Substitutions in a nanobody against a putative quinol monooxygenase

The target was a putative quinol monooxygenase from Stappia: MTARPVPAPSPIPVEAPLPYTLVNIFTPTGGTADRLLDVQMQEMARMNEAAAEAGWLGNEVYWASDSSCLVVITRFTDAMAAANWRATPDFAAHLERIAPLIARVDSIPVELIASHSAQRG

The starting nanobody, numbered sequentially along its chain, was: QVQLQESGGGLVQAGGSLRLSCAASAAISDFDIVGWYRQAPGKERAAAAAADSEGIAHAADSVKGRFTISRDNAKNTVYLQMNSLKPEDTAVYYCAAIFIPGVLKFYWGQGTQVTVSS

All structures and binding outcomes here are computational predictions, and none comes from an assay.

Round one changed the nanobody's Ser53 to Ile, Ala59 to Val and Leu104 to Tyr. Predicted affinity was lower. In CDR2, isoleucine lacked the hydroxyl that had bonded to the backbone of the target's Ser107, and Val59 only grazed the target's Met80, as alanine had. In CDR3, tyrosine kept the target's Leu95, Ile102 and Val105 but lost Ile98.

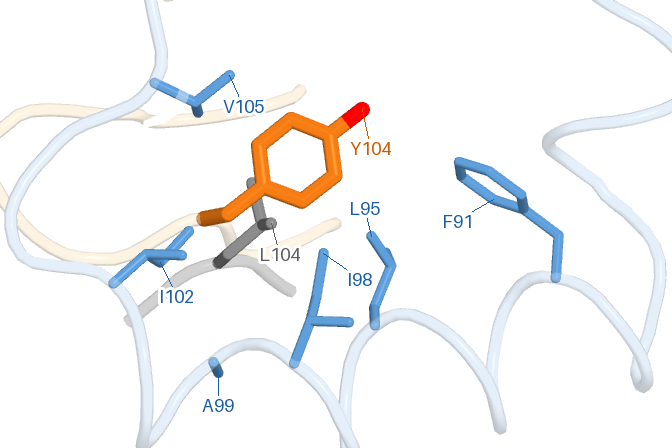
Leu104 to Tyr near the target's Leu95, Ile98, Ile102 and Val105, with the old side chain gray, the new one orange and target residues blue. Dashes in these pictures mark polar contacts in a single prediction; the text counts only contacts that most of the models share.

Round two made Ala50 to Val and Ile56 to Asn in CDR2. The pair was computed to be favorable and became the parent, the best design so far and the base for further substitutions. The larger valine rested against the target's helical Ala83, which alanine had only brushed. Asn56 lightly touched the target's Pro109, where isoleucine had made no steady contact.

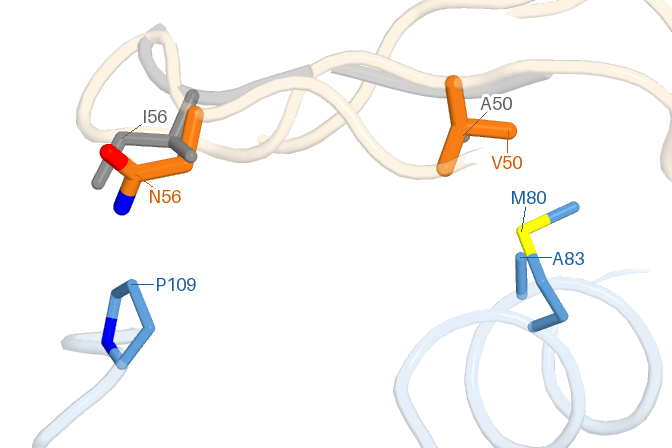
Ala50 to Val and Ile56 to Asn, with the target's Met80, Ala83 and Pro109.

With Asp52 to Ser, Glu54 to Gln and Leu104 to Trp, round three was far less likely to bind, by the model. The parent's Asp52 had hydrogen-bonded to the target's Tyr20, both acids had lain against its Pro109, and Leu104 had met its Leu95 and Val105. The variant could not be placed reliably, so the cause stayed unclear.

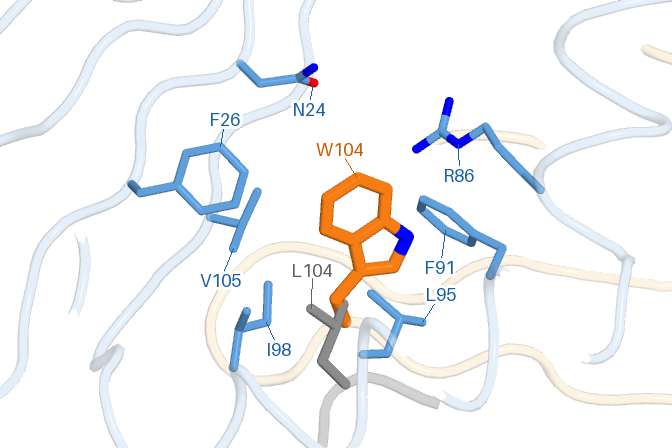
Leu104 to Trp near the target's Phe91, Leu95, Ile98 and Val105.

Round four combined Ser53 to Asp, Leu104 to His and Phe106 to Val, and was expected to hurt binding. Asp53 lost the bond to the target's Ser107, and His104 traded the target's Val105 for Phe91. In CDR3, Phe106 had covered the target's Arg86 and Ala87, whereas the smaller valine scarcely reached Arg86. The nanobody's Asp32 also lost its salt bridge to that arginine.

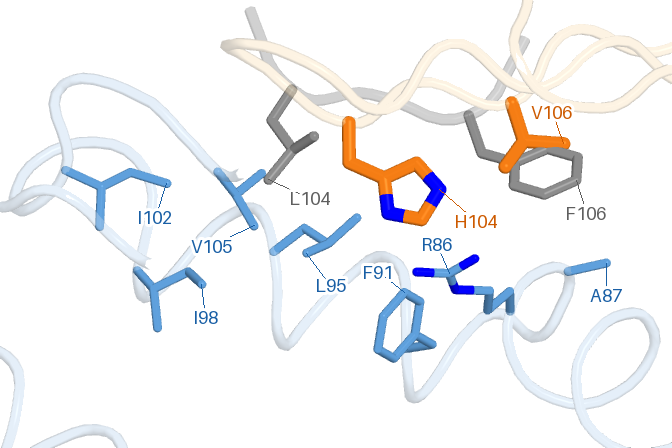
Leu104 to His and Phe106 to Val, with the target's Arg86, Ala87, Phe91 and Leu95.

Round five brought Asp52 to Leu and Leu104 to Ile, and predicted affinity was much lower. Leu52 lay against the target's Tyr20 but could not hydrogen-bond to it, and Ile104 kept the target's Val105 without Leu95. CDR2 also let go of the target strand at Ser107 and Pro109.

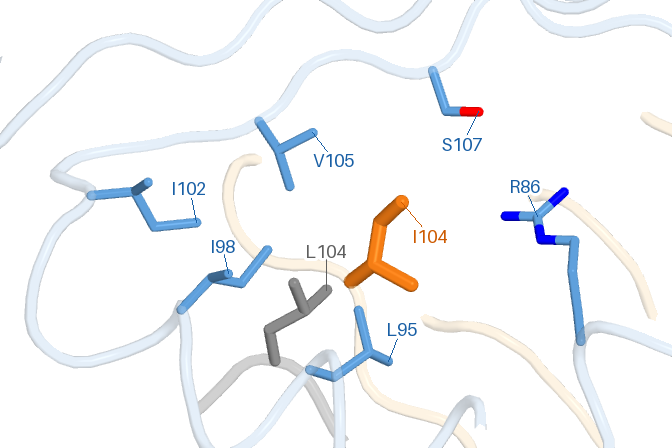
Leu104 to Ile near the target's Leu95 and Val105.

Asp32 to Tyr in CDR1 and Asp52 to Asn, in round six, were computed to be unfavorable. Tyr32 settled against the target's Ser107, giving up the bridge to Arg86. Asn52, though shaped like aspartate, lost the bond to the target's Tyr20, hinting that charge mattered here.

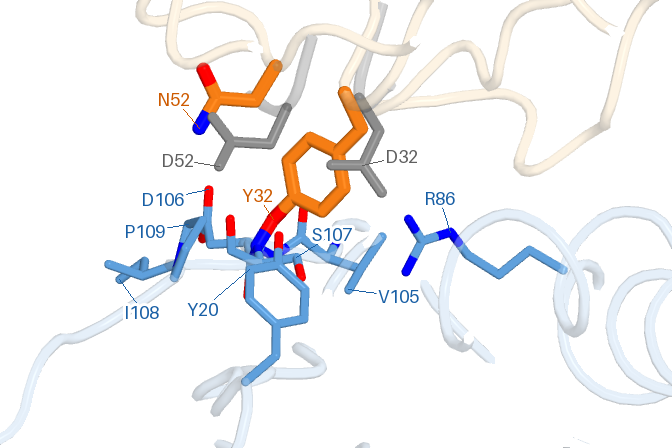
Asp32 to Tyr and Asp52 to Asn, with the target's Tyr20, Arg86, Ser107 and Pro109.

Round seven introduced His58 to Asn in CDR2 and Phe106 to Pro, a pair expected to hurt binding badly. Asn58 touched the target's Ala79 just as histidine had, but proline held neither Arg86 nor Ala87. The missing aromatic surface, or proline's constraint on the loop, may have been responsible.

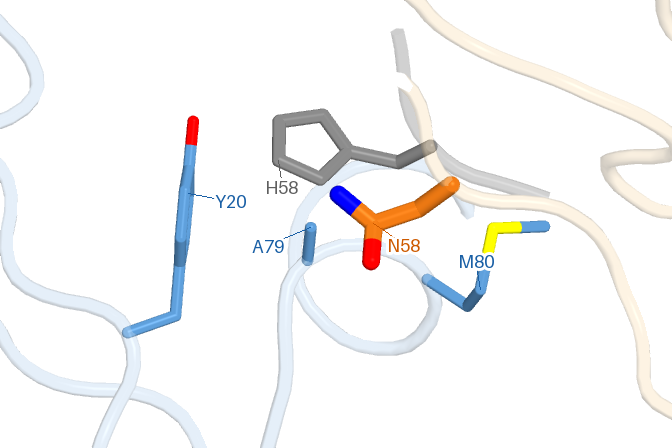
His58 to Asn beside the target's Tyr20, Ala79 and Met80.

In round eight, Asp52 to His, Leu104 to Ile and Phe106 to Asp left the nanobody less likely to bind, by the model. Ile104 spread across the target's hydrophobic patch from Leu95 to Val105, and Asp106 formed a salt bridge with its Arg86. But Asp32 lost its own bridge, the phenyl ring was gone, and His52 only skimmed the target's Tyr20.

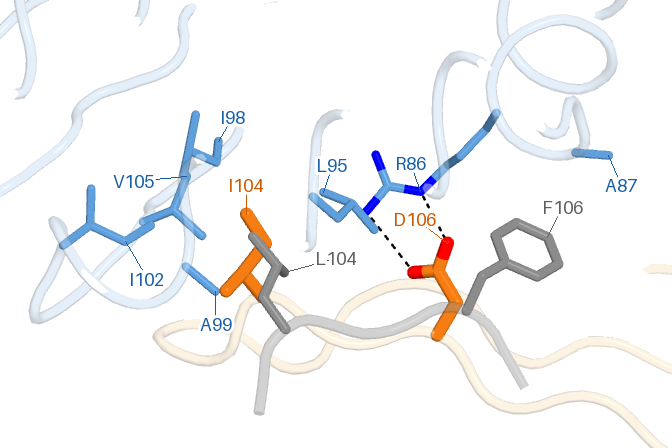
Leu104 to Ile and Phe106 to Asp, with the target's Arg86, Ala87, Leu95 and Val105.

Predicted affinity was lower for round nine's Asp32 to Gln and Asp52 to Tyr. Gln32 exchanged the bridge to the target's Arg86 for a hydrogen bond to Ser107, while Ser53 lost its bond there. Tyr52 pressed against the target's Tyr20 and Pro109 without aspartate's hydrogen bond, suggesting that bulk was a poor replacement for the acid.

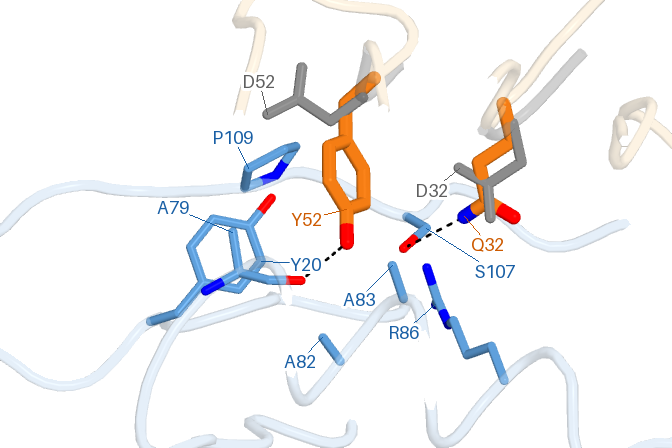
Asp32 to Gln and Asp52 to Tyr, with the target's Tyr20, Arg86, Ser107 and Pro109.

Round ten paired Asp32 to Asn with Leu104 to Ile. Predicted affinity was about the same, and the parent stayed. Asn32 bonded to the backbone of the target's Ser107 instead of bridging to Arg86, and Ile104 kept Leu95 and Val105 while adding Ile102. Isoleucine thus seemed tolerable, pointing toward position 52 as the problem in round five.

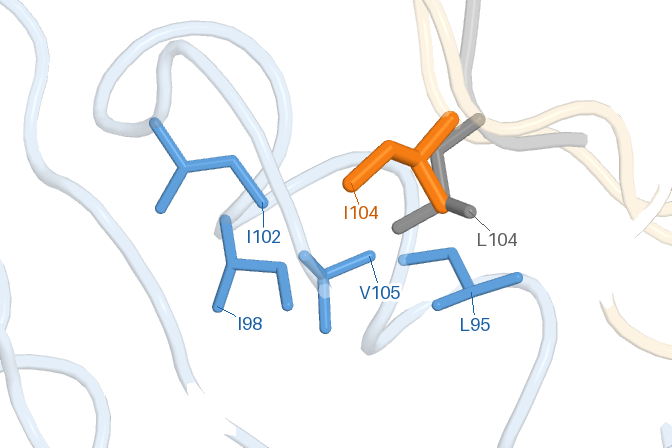
Leu104 to Ile among the target's Leu95, Ile98, Ile102 and Val105.

Round eleven's Asn56 to Ile, His58 to Asn and Phe99 to Asn were computed to be unfavorable. Ile56 lost a faint touch on the target's Pro109, Asn58 kept Ala79, and CDR3 position 99 had no steady contact either way. These small local differences explained little, but the nanobody's Asp32, Ser53 and Glu54 also lost contacts.

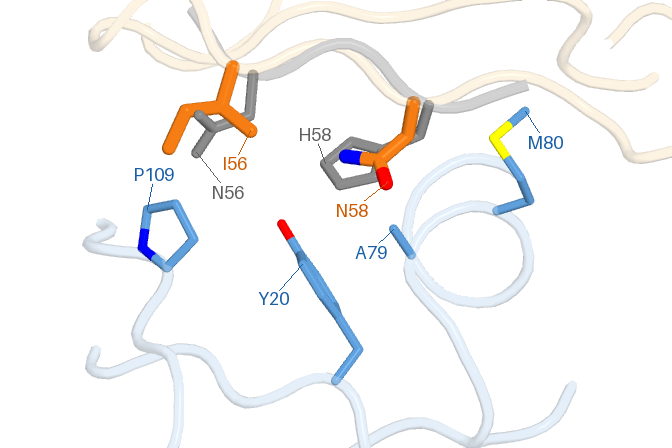
Asn56 to Ile and His58 to Asn, with the target's Tyr20, Ala79 and Pro109.

Round twelve made Asp52 to Asn and Phe106 to Glu. By the model, this design was much less likely to bind. It removed the acid bonded to the target's Tyr20 and the ring lying over its Arg86 and Ala87. No dependable pose emerged to show what replaced those contacts.

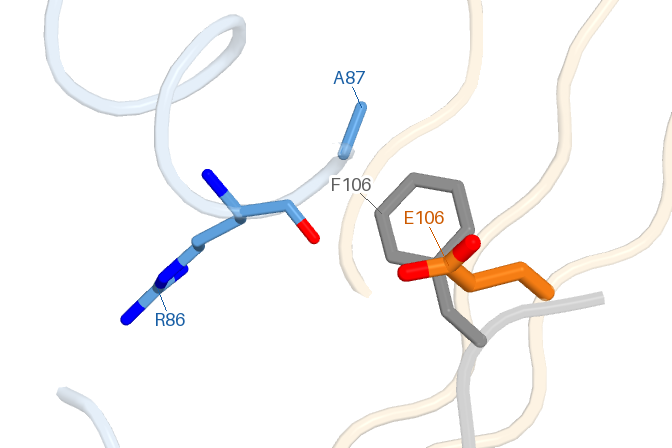
Phe106 to Glu beside the target's Arg86 and Ala87.

Val50 to Ala and Phe106 to Pro, in round thirteen, were computed to be strongly unfavorable. The pose shifted, with Ala50 meeting the target's Met80 instead of Ala83 and proline only brushing Arg86 and Leu95. The nanobody's Glu54 left the target's Pro109 and approached its Glu111, where like charges would repel.

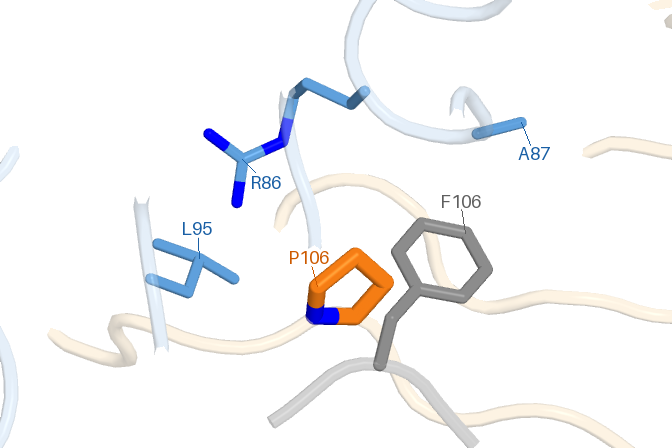
Phe106 to Pro near the target's Arg86, Ala87 and Leu95.

Round fourteen joined Val50 to Ala with His58 to Asn, and predicted affinity was far lower. Both side chains shrank where the parent had touched the target's helix, at Ala83 and Ala79 respectively. Without a trustworthy pose, contacts could not explain the drop.

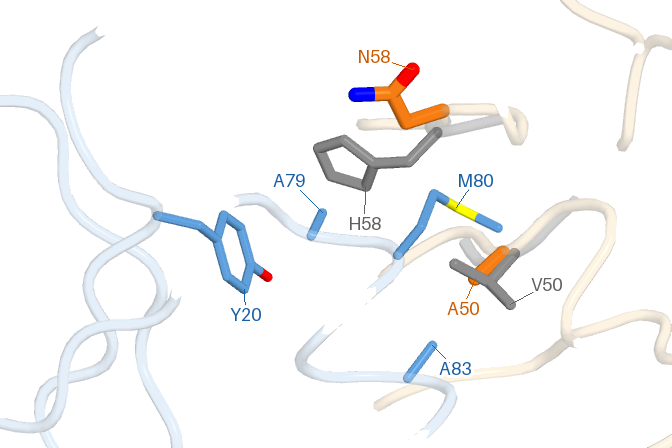
Val50 to Ala and His58 to Asn, laid onto the parent's pose, with the target's Ala79, Met80 and Ala83.

Round fifteen made Asp52 to Glu and, in CDR3, Ile100 to Leu. These were expected to help binding, and the variant became the parent. Glutamate preserved the charge, the bond to the target's Tyr20 and the contact with Pro109. Leu100 touched the target's Val105 more lightly than isoleucine had, while Leu104 gained Ala99 and Ile102. The nanobody's Ser53 and Glu54 lost their contacts, which apparently were dispensable.

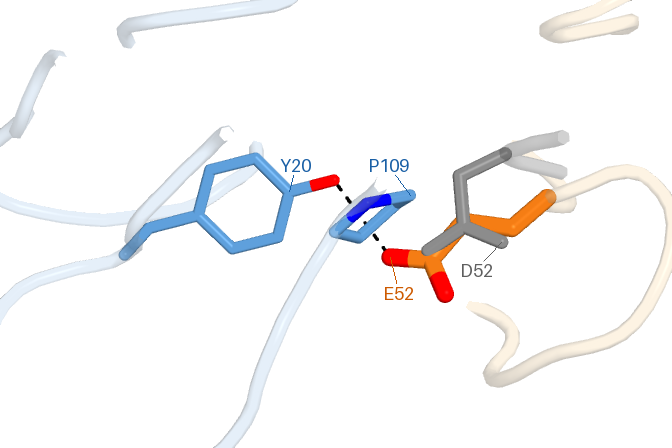
Asp52 to Glu beside the target's Tyr20 and Pro109.

Round sixteen combined Val50 to Ala with Ile98 to Met and Pro101 to Asn in CDR3. The result was more likely to bind, by the model, and was kept. Ala50 loosened the contact with the target's Ala83, and Asn101 grazed its Arg104. Where isoleucine had lain against the target's Arg86, flexible Met98 reached Phe91 and Leu95. Glu52 now formed a salt bridge with Arg86, and Asn56 bonded to the target's Tyr20. No single substitution could be credited, but valine at position 50 was evidently not essential.

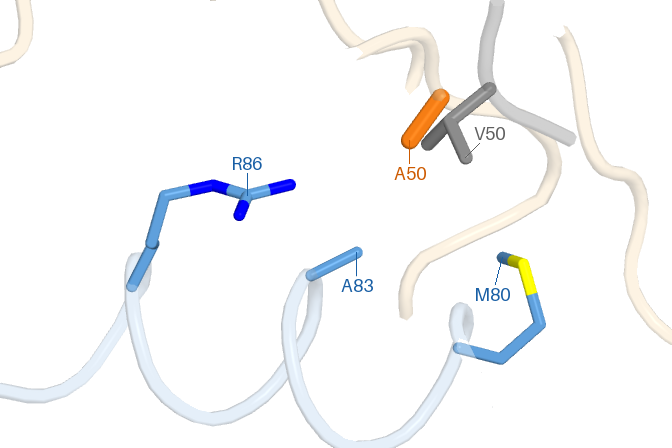
Val50 to Ala near the target's Met80, Ala83 and Arg86.

That design was the best overall, with predicted affinity far higher than at the start. It carried Asp52 to Glu, Ile56 to Asn, Ile98 to Met, Ile100 to Leu and Pro101 to Asn: QVQLQESGGGLVQAGGSLRLSCAASAAISDFDIVGWYRQAPGKERAAAAAAESEGNAHAADSVKGRFTISRDNAKNTVYLQMNSLKPEDTAVYYCAAMFLNGVLKFYWGQGTQVTVSS

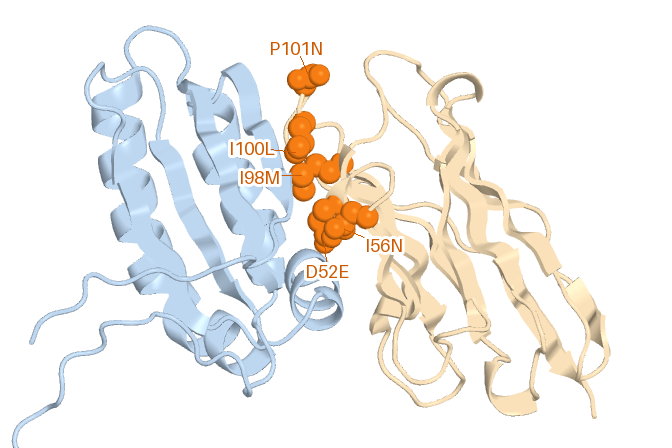
The whole final complex, target pale blue and nanobody pale orange, with side chains that differ from the start as orange spheres.

For this target, the predictions favored an acid at nanobody position 52, with glutamate reaching both the target's Tyr20 and Arg86, and the polar Asn56 and His58 also bonding to Tyr20. They favored nonpolar CDR3 side chains, Met98, Leu100 and leucine or isoleucine at 104, against the target's patch around Phe91, Leu95 and Val105, and Phe106 over its Arg86. The framework's Tyr37, Ala47 and Trp108, never varied, held the target's helix at Ala83, Asn84 and Ala87.

The substitutions to avoid, though each was seen only alongside others, were those removing the acid at 52, putting asparagine at 58, placing a ring at 104, or replacing Phe106 with a small or acidic residue.